The target was a thioesterase domain-containing protein from Candidatus Marsarchaeota group 1: MGFKLEKFGEGEVELSFSFSERIARRGGIVHGGVVMYSLDSAAGLAVMSLNEGVDQLTIELKVNFLEPLKHSPFKAKGRVLRMGSATAVAEGEVIDAKGTLCAKALGTWFLVKKGLQTPSSSFNK

The starting design was a 66-residue minibinder: MEAMTIKEALEVFRKKLKKDRKEKKKGGPGPSPRDLMVFRRLIDIALIMNPDEDAYDDLELYDELQ

Backbone model:
């Protein structure tokens, strides 16, 4: 069971996903790694929606896990807080179907401008 | 915008990027860097989180448009 794109643009993104055994850990709760990926994806896409450069790189993503993801479906929301000249700051959150805040994130992205782009296919390929 | 699966979002971007490539041959601005970044992230999401989707053709398209 994969992600759906619910909202995209103007520094805001919403992704939704449902519980499945593929993303669960022992005990039947969503793996923390999946929660982190949903936050990185939602906040990263939110930055991309305002990024006027050619690429971006995640520098930092701090995640606090507040509650287990109990009530599917889940929504990962990303929102840009600041677009600077070299970096962007965005927050993320994961909310369950009952509106419980399950995780909160704050992250920073480096913004790559035209002429400073690193080729994405030149590493490990 | 309406909710869409990652597969549907890839189709929207694929269609736009191919159109932009075609219009570039006629003097248009071509695919935007922003659309390329978003397309690439959607490809990654499909490859990592939606294992029943084949996004390798879209990865080849992305590489062609760089």
């Amino acid at each position: 069971m994969g992600f759906k794109l619910e909202k995209f643009g103007e520094g805001e993104v919403e992704l939704s996903f449902s519980f499945s055994e593929r993303i669960a850990r022992r005990g039947g709760i969503v793996h923390g790694g999946v929660v982190m990926y949903s936050l990185d994806s939602a906040a990263g896409l939110a930055v991309m929606s305002l990024n006027e450069g050619v690429d971006q790189l995640t520098i930092e993503l701090k995640v606090n896990f507040l509650e287990p993801l109990k009530h599917s479906p889940f929504k990962a929301k990303g929102r840009v807080l600041r677009m600077g000249s070299a970096t962007a700051v965005a927050e993320g959150e994961v909310i369950d179907a009952k509106g419980t805040l399950c995780a909160k994130a704050l992250g920073t992205w480096f913004l790559v401008k035209k002429g400073l782009q690193t080729p994405s296919s030149s590493f490990n390929k | 915008m309406e909710a869409m699966t990652i597969k549907e979002a890839l189709e929207v971007f694929r269609k736009k990027l191919k159109k932009d490539r075609k219009e570039k041959k006629k003097g248009g601005p071509g695919p935007s860097p922003r659309d390329l970044m978003v397309f690439r992230r959607l490809i990654d999401i499909a490859l990592i989180m939606n294992p029943d989707e084949d996004a390798y053709d879209d990865l080849e398209l992305y590489d062609e448009l760089q």

The site combined a strand near the target's N-terminus, a helical face bearing Tyr37, Ser41, Leu45 and Met48, and neighbouring loops. The binder's first residues ran along the strand, while its second helix lay across the helical face. All structures and outcomes here came from computation, and none was measured at the bench. Each round made replacements in the parent, meaning the best binder so far, and was compared with it.

Round 1 put glutamine in place of Met4 and glutamate in place of Arg41, and predicted binding was weaker. Position 4 kept its backbone hydrogen bond to target Leu5. Position 41 traded a hydrogen bond to the backbone of target Asp40 for one to Ser41, still resting against Leu45 and Met48. Neither replacement could be blamed alone.

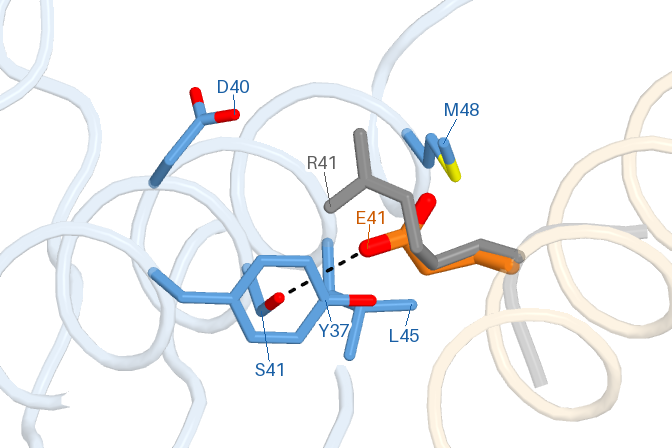
Glutamate (orange) in place of Arg41 (gray), with target residues including Asp40, Ser41, Leu45 and Met48 in blue. Each close-up shows one of several predicted models, with close polar atoms joined by dashes; some don't hold up in repeat predictions, and the text doesn't count them.

Round 2 paired glutamate in place of Arg41 with valine in place of Ile45, which also weakened predicted binding. Glu41 made the same trade. The shorter valine still touched target Phe3 and Tyr37 and added a backbone hydrogen bond to Tyr37, but no longer reached Ser41.

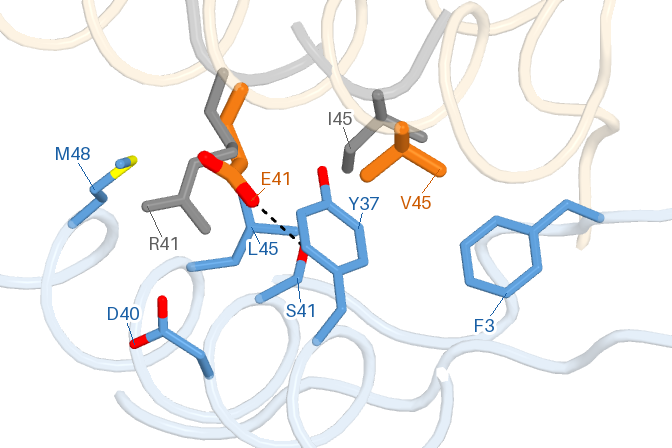
Glutamate in place of Arg41 and valine in place of Ile45, near target Phe3, Tyr37 and Ser41.

With lysine in place of Met37 in round 3, predicted binding was far weaker. Methionine had nestled among target Met48, Asn51, Val54 and Asp55. Lysine hydrogen-bonded to the backbone of target Asn51 and Gly53 but left Met48, and binder Arg34 lost its hold on target Ser49 and Asn51. The new bonds apparently could not make up for lost hydrophobic packing and a disturbed neighbour.

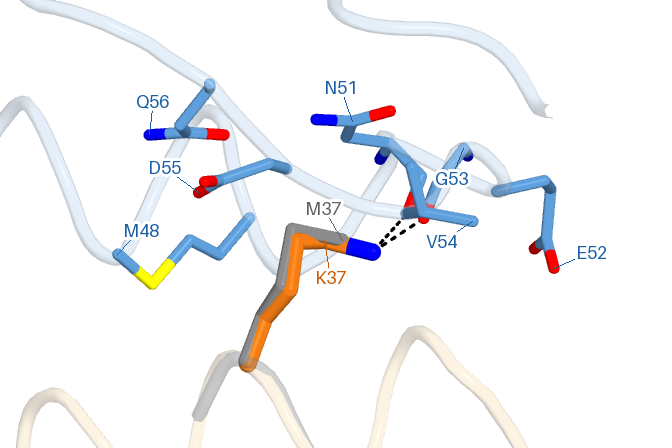
Lysine in place of Met37, among target Met48, Asn51, Gly53 and Val54.

Round 4, with glutamine in place of Met4 and methionine in place of Arg34, gave weaker predicted binding. The backbone pairing at position 4 survived again. Met34 stayed against target Ser49, but the hydrogen bond to the Asn51 backbone disappeared, plausibly because methionine's side chain has no donor.

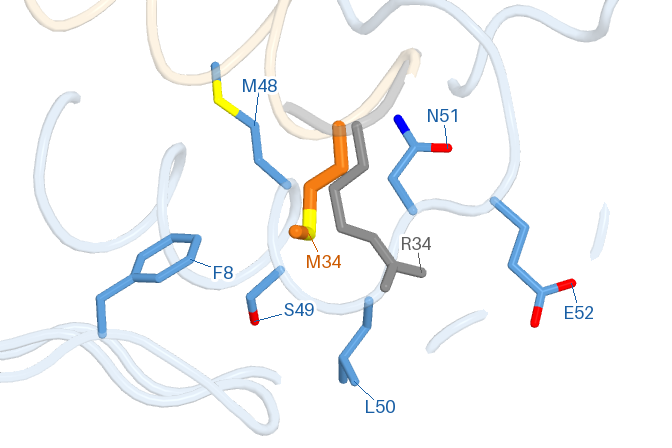
Methionine in place of Arg34, beside target Ser49 and Asn51.

Glutamine in place of Ala9 weakened predicted binding in round 5. Alanine had only grazed target Leu5, whereas glutamine sat against it, so the contacts did not explain the loss.

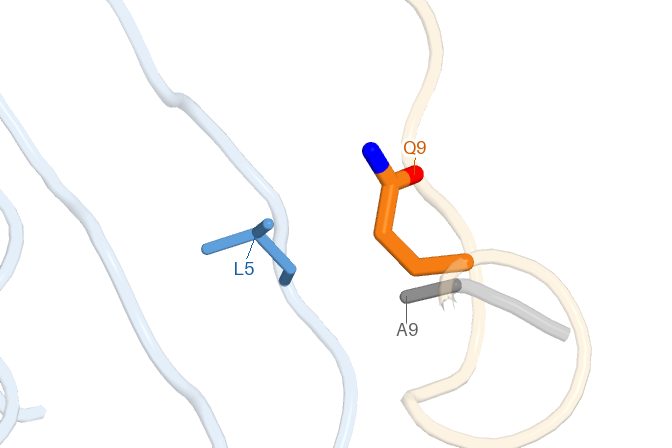
Glutamine in place of Ala9, next to target Leu5.

Round 6 put lysine in place of Glu11 and aspartate in place of Asn50, and predicted binding was stronger. Position 11 had no lasting target contact either way. Asn50 had hydrogen-bonded to the backbone of target Phe3, while Asp50 bonded to that of Met1 and touched Gly2. Binder Arg34 also gained a bond to the backbone of target Met48. A carboxylate may have suited the target's N-terminal end, though its effect was not isolated. Both replacements were carried forward.

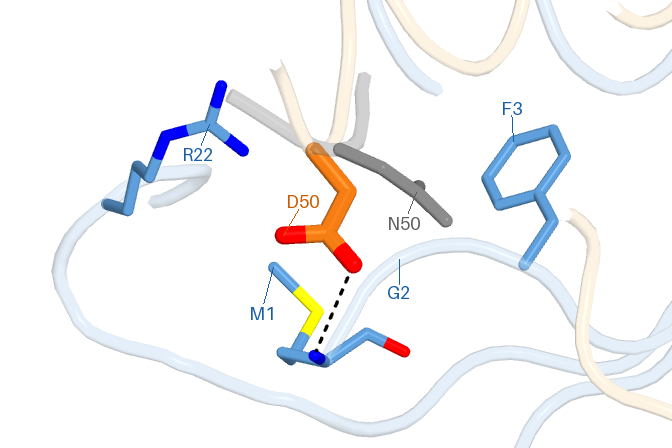
Aspartate in place of Asn50, by target Met1, Gly2 and Phe3.

Round 7 combined glutamate in place of Arg41 with phenylalanine in place of Leu61, strengthening predicted binding. In this parent, arginine had formed a salt bridge with target Asp40. Glutamate gave that up but kept the hydrogen bond to Ser41 and the contacts with Leu45 and Met48. Binder Ile45 slipped off target Tyr37, and position 61 stayed clear of the interface, so the contacts offered no obvious reason for the gain. Both the parent and the accompanying replacement differed from rounds 1 and 2. This design became the parent.

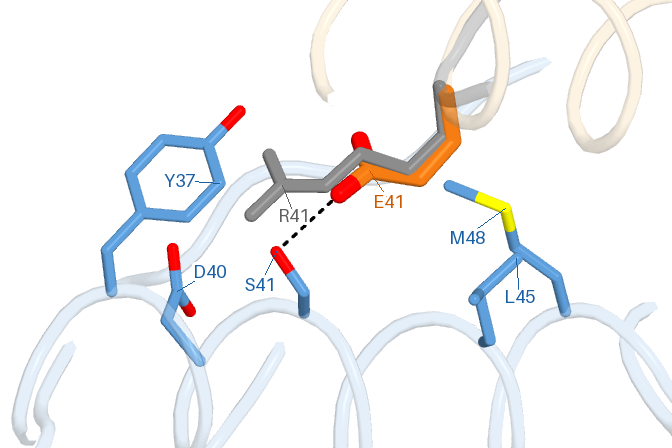
Glutamate in place of Arg41, facing target Asp40, Ser41, Leu45 and Met48.

Glutamate in place of Met1 and leucine in place of Ala3 made predicted binding weaker in round 8. Methionine had lain over target Leu5 and Lys7, while glutamate found no stable partner. Leu3 reached target Lys4 as well as Glu6, but binder Arg34 and Glu41 lost their hydrogen bonds to target Met48 and Ser41, respectively.

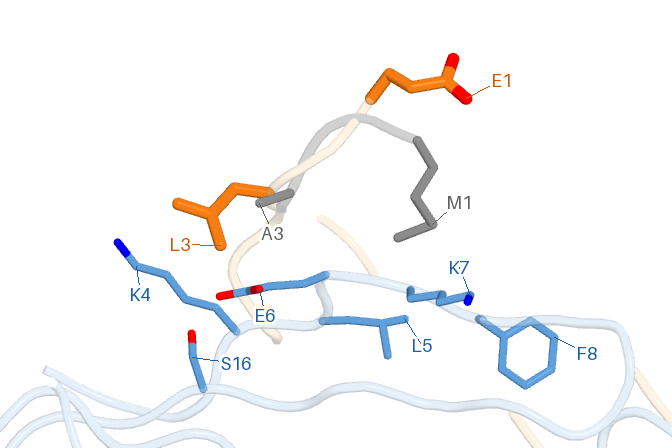
Glutamate in place of Met1 and leucine in place of Ala3, along target Lys4 to Phe8.

In round 9, aspartate in place of Glu41 and valine in place of Ile45 left predicted binding much weaker. Aspartate, one methylene shorter, lost the hydrogen bond to target Ser41, probably for lack of reach. Valine picked up target Tyr37, while binder Arg34 lost its bond to target Met48.

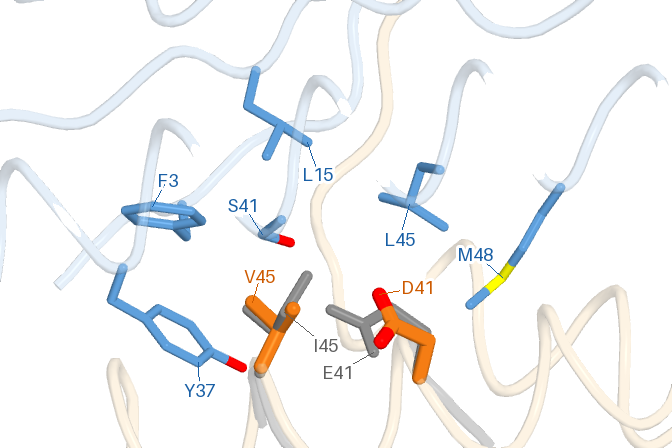
Aspartate in place of Glu41 and valine in place of Ile45, near target Phe3, Tyr37 and Ser41.

Round 10 tried alanine in place of Glu41 alone, and predicted binding weakened. Alanine kept contact with target Met48 but lost Leu45 and the Ser41 hydrogen bond, and binder Arg34 again let go of target Met48. This suggested that glutamate's length and polar tip were useful.

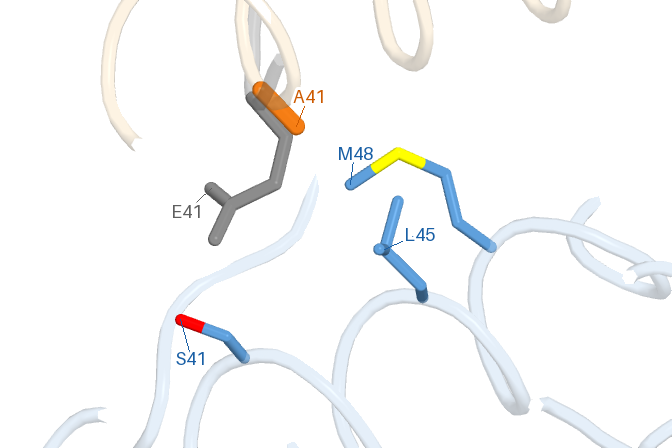
Alanine in place of Glu41, opposite target Ser41, Leu45 and Met48.

With valine in place of Met1 and isoleucine in place of Val38, round 11 gave weaker predicted binding. Val1 merely brushed target Glu6 and Phe8, giving up methionine's contacts with Leu5 and Lys7. Ile38 met the same target Phe8 and Met48 as before. Binder Arg34 swapped its bond to target Met48 for a salt bridge with Glu52.

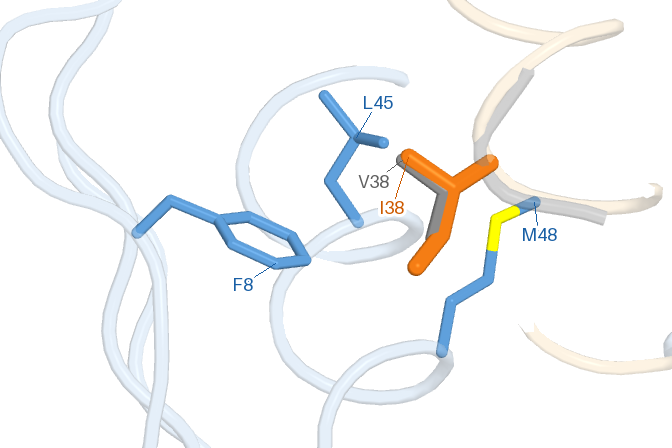
Isoleucine in place of Val38, with target Phe8, Leu45 and Met48.

Round 12 put glycine in place of Pro51, and predicted binding was far stronger. Proline had leaned on target Arg22, which glycine hardly reached, while binder Val38 gained contact with target Leu45. A more flexible loop may have let the second helix settle better, although the contacts alone did not account for so large a gain. The replacement joined the parent.

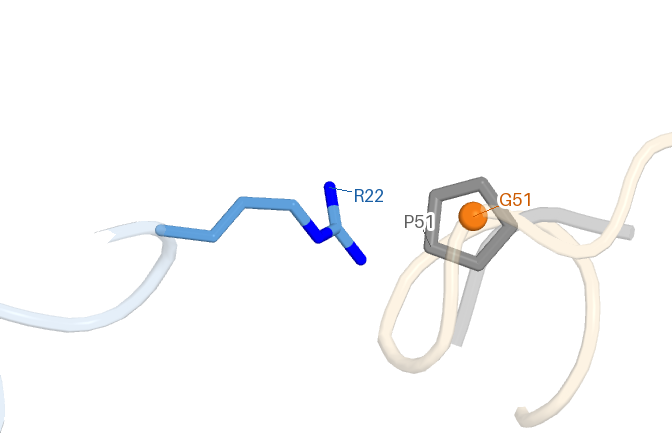
Glycine in place of Pro51, beside target Arg22.

Valine in place of Ile45 and tyrosine in place of Asp50 greatly weakened predicted binding in round 13. Valine kept target Phe3 but lost Ser41. Tyrosine retained aspartate's partners and added packing and a hydrogen bond at target Met1. Losing the charge at 50 or the bulk at 45 may have outweighed those additions.

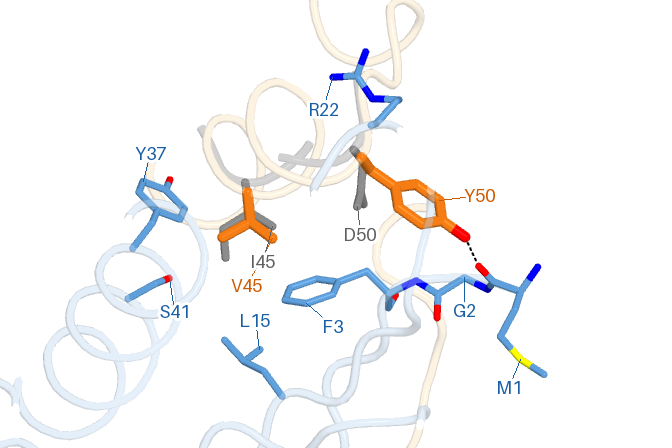
Valine in place of Ile45 and tyrosine in place of Asp50, near target Met1, Phe3 and Ser41.

Round 14 used glutamine in place of Ala3 and alanine in place of Arg34, and predicted binding came out weaker. Gln3 added a hydrogen bond to target Glu6. Arginine had bonded to the backbone of target Met48 and Asn51 and lain against Ser49 and Leu50, whereas alanine only skimmed Asn51. That loss seemed the likelier cause.

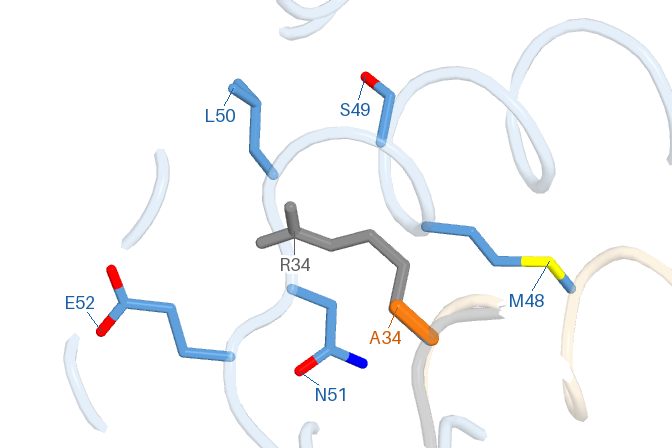
Alanine in place of Arg34, alongside target Met48 to Glu52.

In round 15, leucine in place of Ala3 and valine in place of Ile6 gave weaker predicted binding. Leu3 again reached target Lys4, and Val6 preserved both the backbone pairing and the packing with target Phe3. Nothing in these contacts explained the decline.

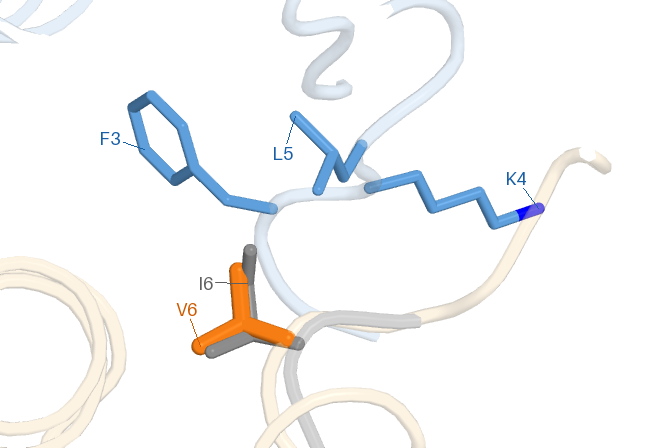
Valine in place of Ile6, by target Phe3, Lys4 and Leu5.

Serine in place of both Ala3 and Ala9 left predicted binding about unchanged in round 16. Ser3 turned a simple contact with target Glu6 into a hydrogen bond, and Ser9 remained at the fringe of target Leu5. Small side chains seemed to be tolerated at both positions, and the parent was kept.

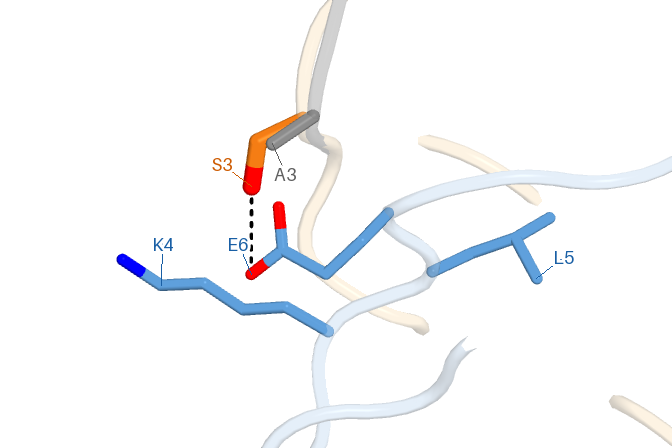
Serine in place of Ala3, next to target Lys4, Leu5 and Glu6.

Round 17 restored arginine in place of Glu41 and asparagine in place of Asp50, and predicted binding was weaker. Arg41 regained the salt bridge with target Asp40 but lacked the Ser41 bond, while Asn50 matched aspartate's contacts. Elsewhere, binder Ile6 lost its backbone pairing with target Phe3, and binder Arg34 its bond to target Met48. The salt bridge was apparently not enough to compensate.

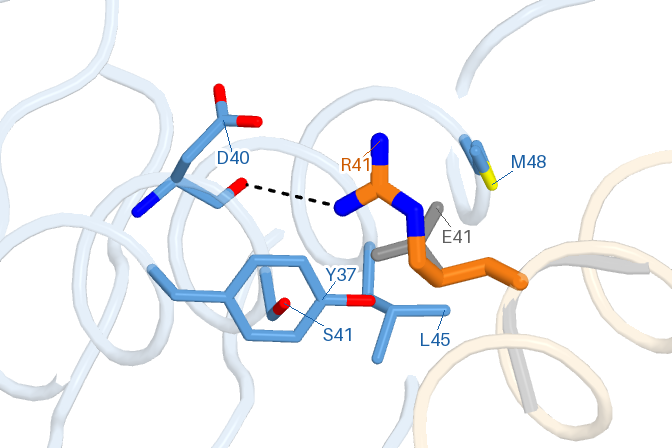
Arginine in place of Glu41, facing target Asp40, Ser41, Leu45 and Met48.

With histidine in place of Glu41 and proline in place of Asp50 in round 18, predicted binding was far weaker. Histidine stayed against target Leu45 and Met48 without bonding to Ser41. Proline, which cannot donate a hydrogen bond and fits helices poorly, left target Gly2 and Phe3 and touched only Met1. Binder Arg34, Val38 and Ile45 also lost contacts, suggesting that the helix had shifted.

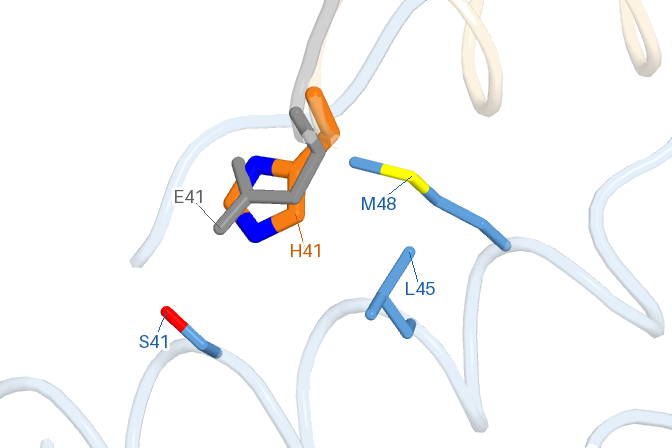
Histidine in place of Glu41, opposite target Ser41, Leu45 and Met48.

The best design overall came from round 12 and carried Lys11, Glu41, Asp50, Gly51 and Phe61. Its predicted binding was far stronger than the starting design's, and its interface was modelled with confidence.

Its sequence was: MEAMTIKEALKVFRKKLKKDRKEKKKGGPGPSPRDLMVFRELIDIALIMDGDEDAYDDLEFYDELQ

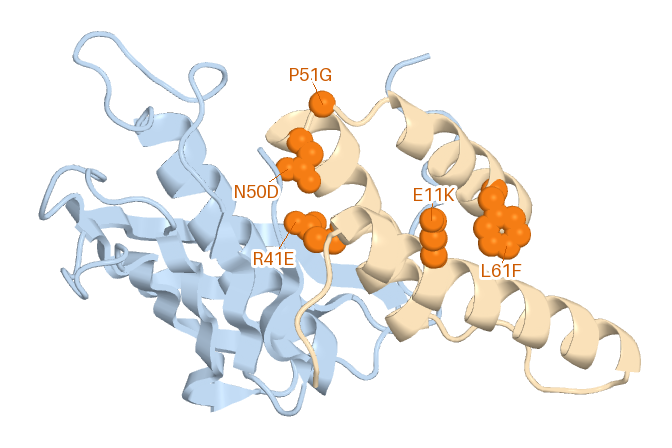
The final complex, with the target in pale blue, the binder in pale orange and side chains that differ from the start as orange spheres.

The predictions favored a binder whose second helix offered hydrophobic side chains alongside well-placed polar ones. Binder Met37 and Val38 covered the area around target Met48, while binder Ile45, Ile48 and Met49 together covered target Phe3 and Tyr37. The favored polar residues were arginine at 34, for the target backbone at Met48 and Asn51, and glutamate at 41, long enough to reach target Ser41. Aspartate at 50 also appeared to suit the site, though it was never changed alone. Glycine just past the helix gave the clearest gain. Along the target strand, the predictions favored keeping binder Met1, the backbone pairing through Met4 and Ile6, and small residues at 3 and 9.

The clearest things to avoid were lysine at 37, alanine at 41 and glutamine at 9, each tested alone. Valine at 45, tyrosine or proline at 50, and the loss of Met1 or Arg34 also accompanied weaker predicted binding, but always alongside another replacement.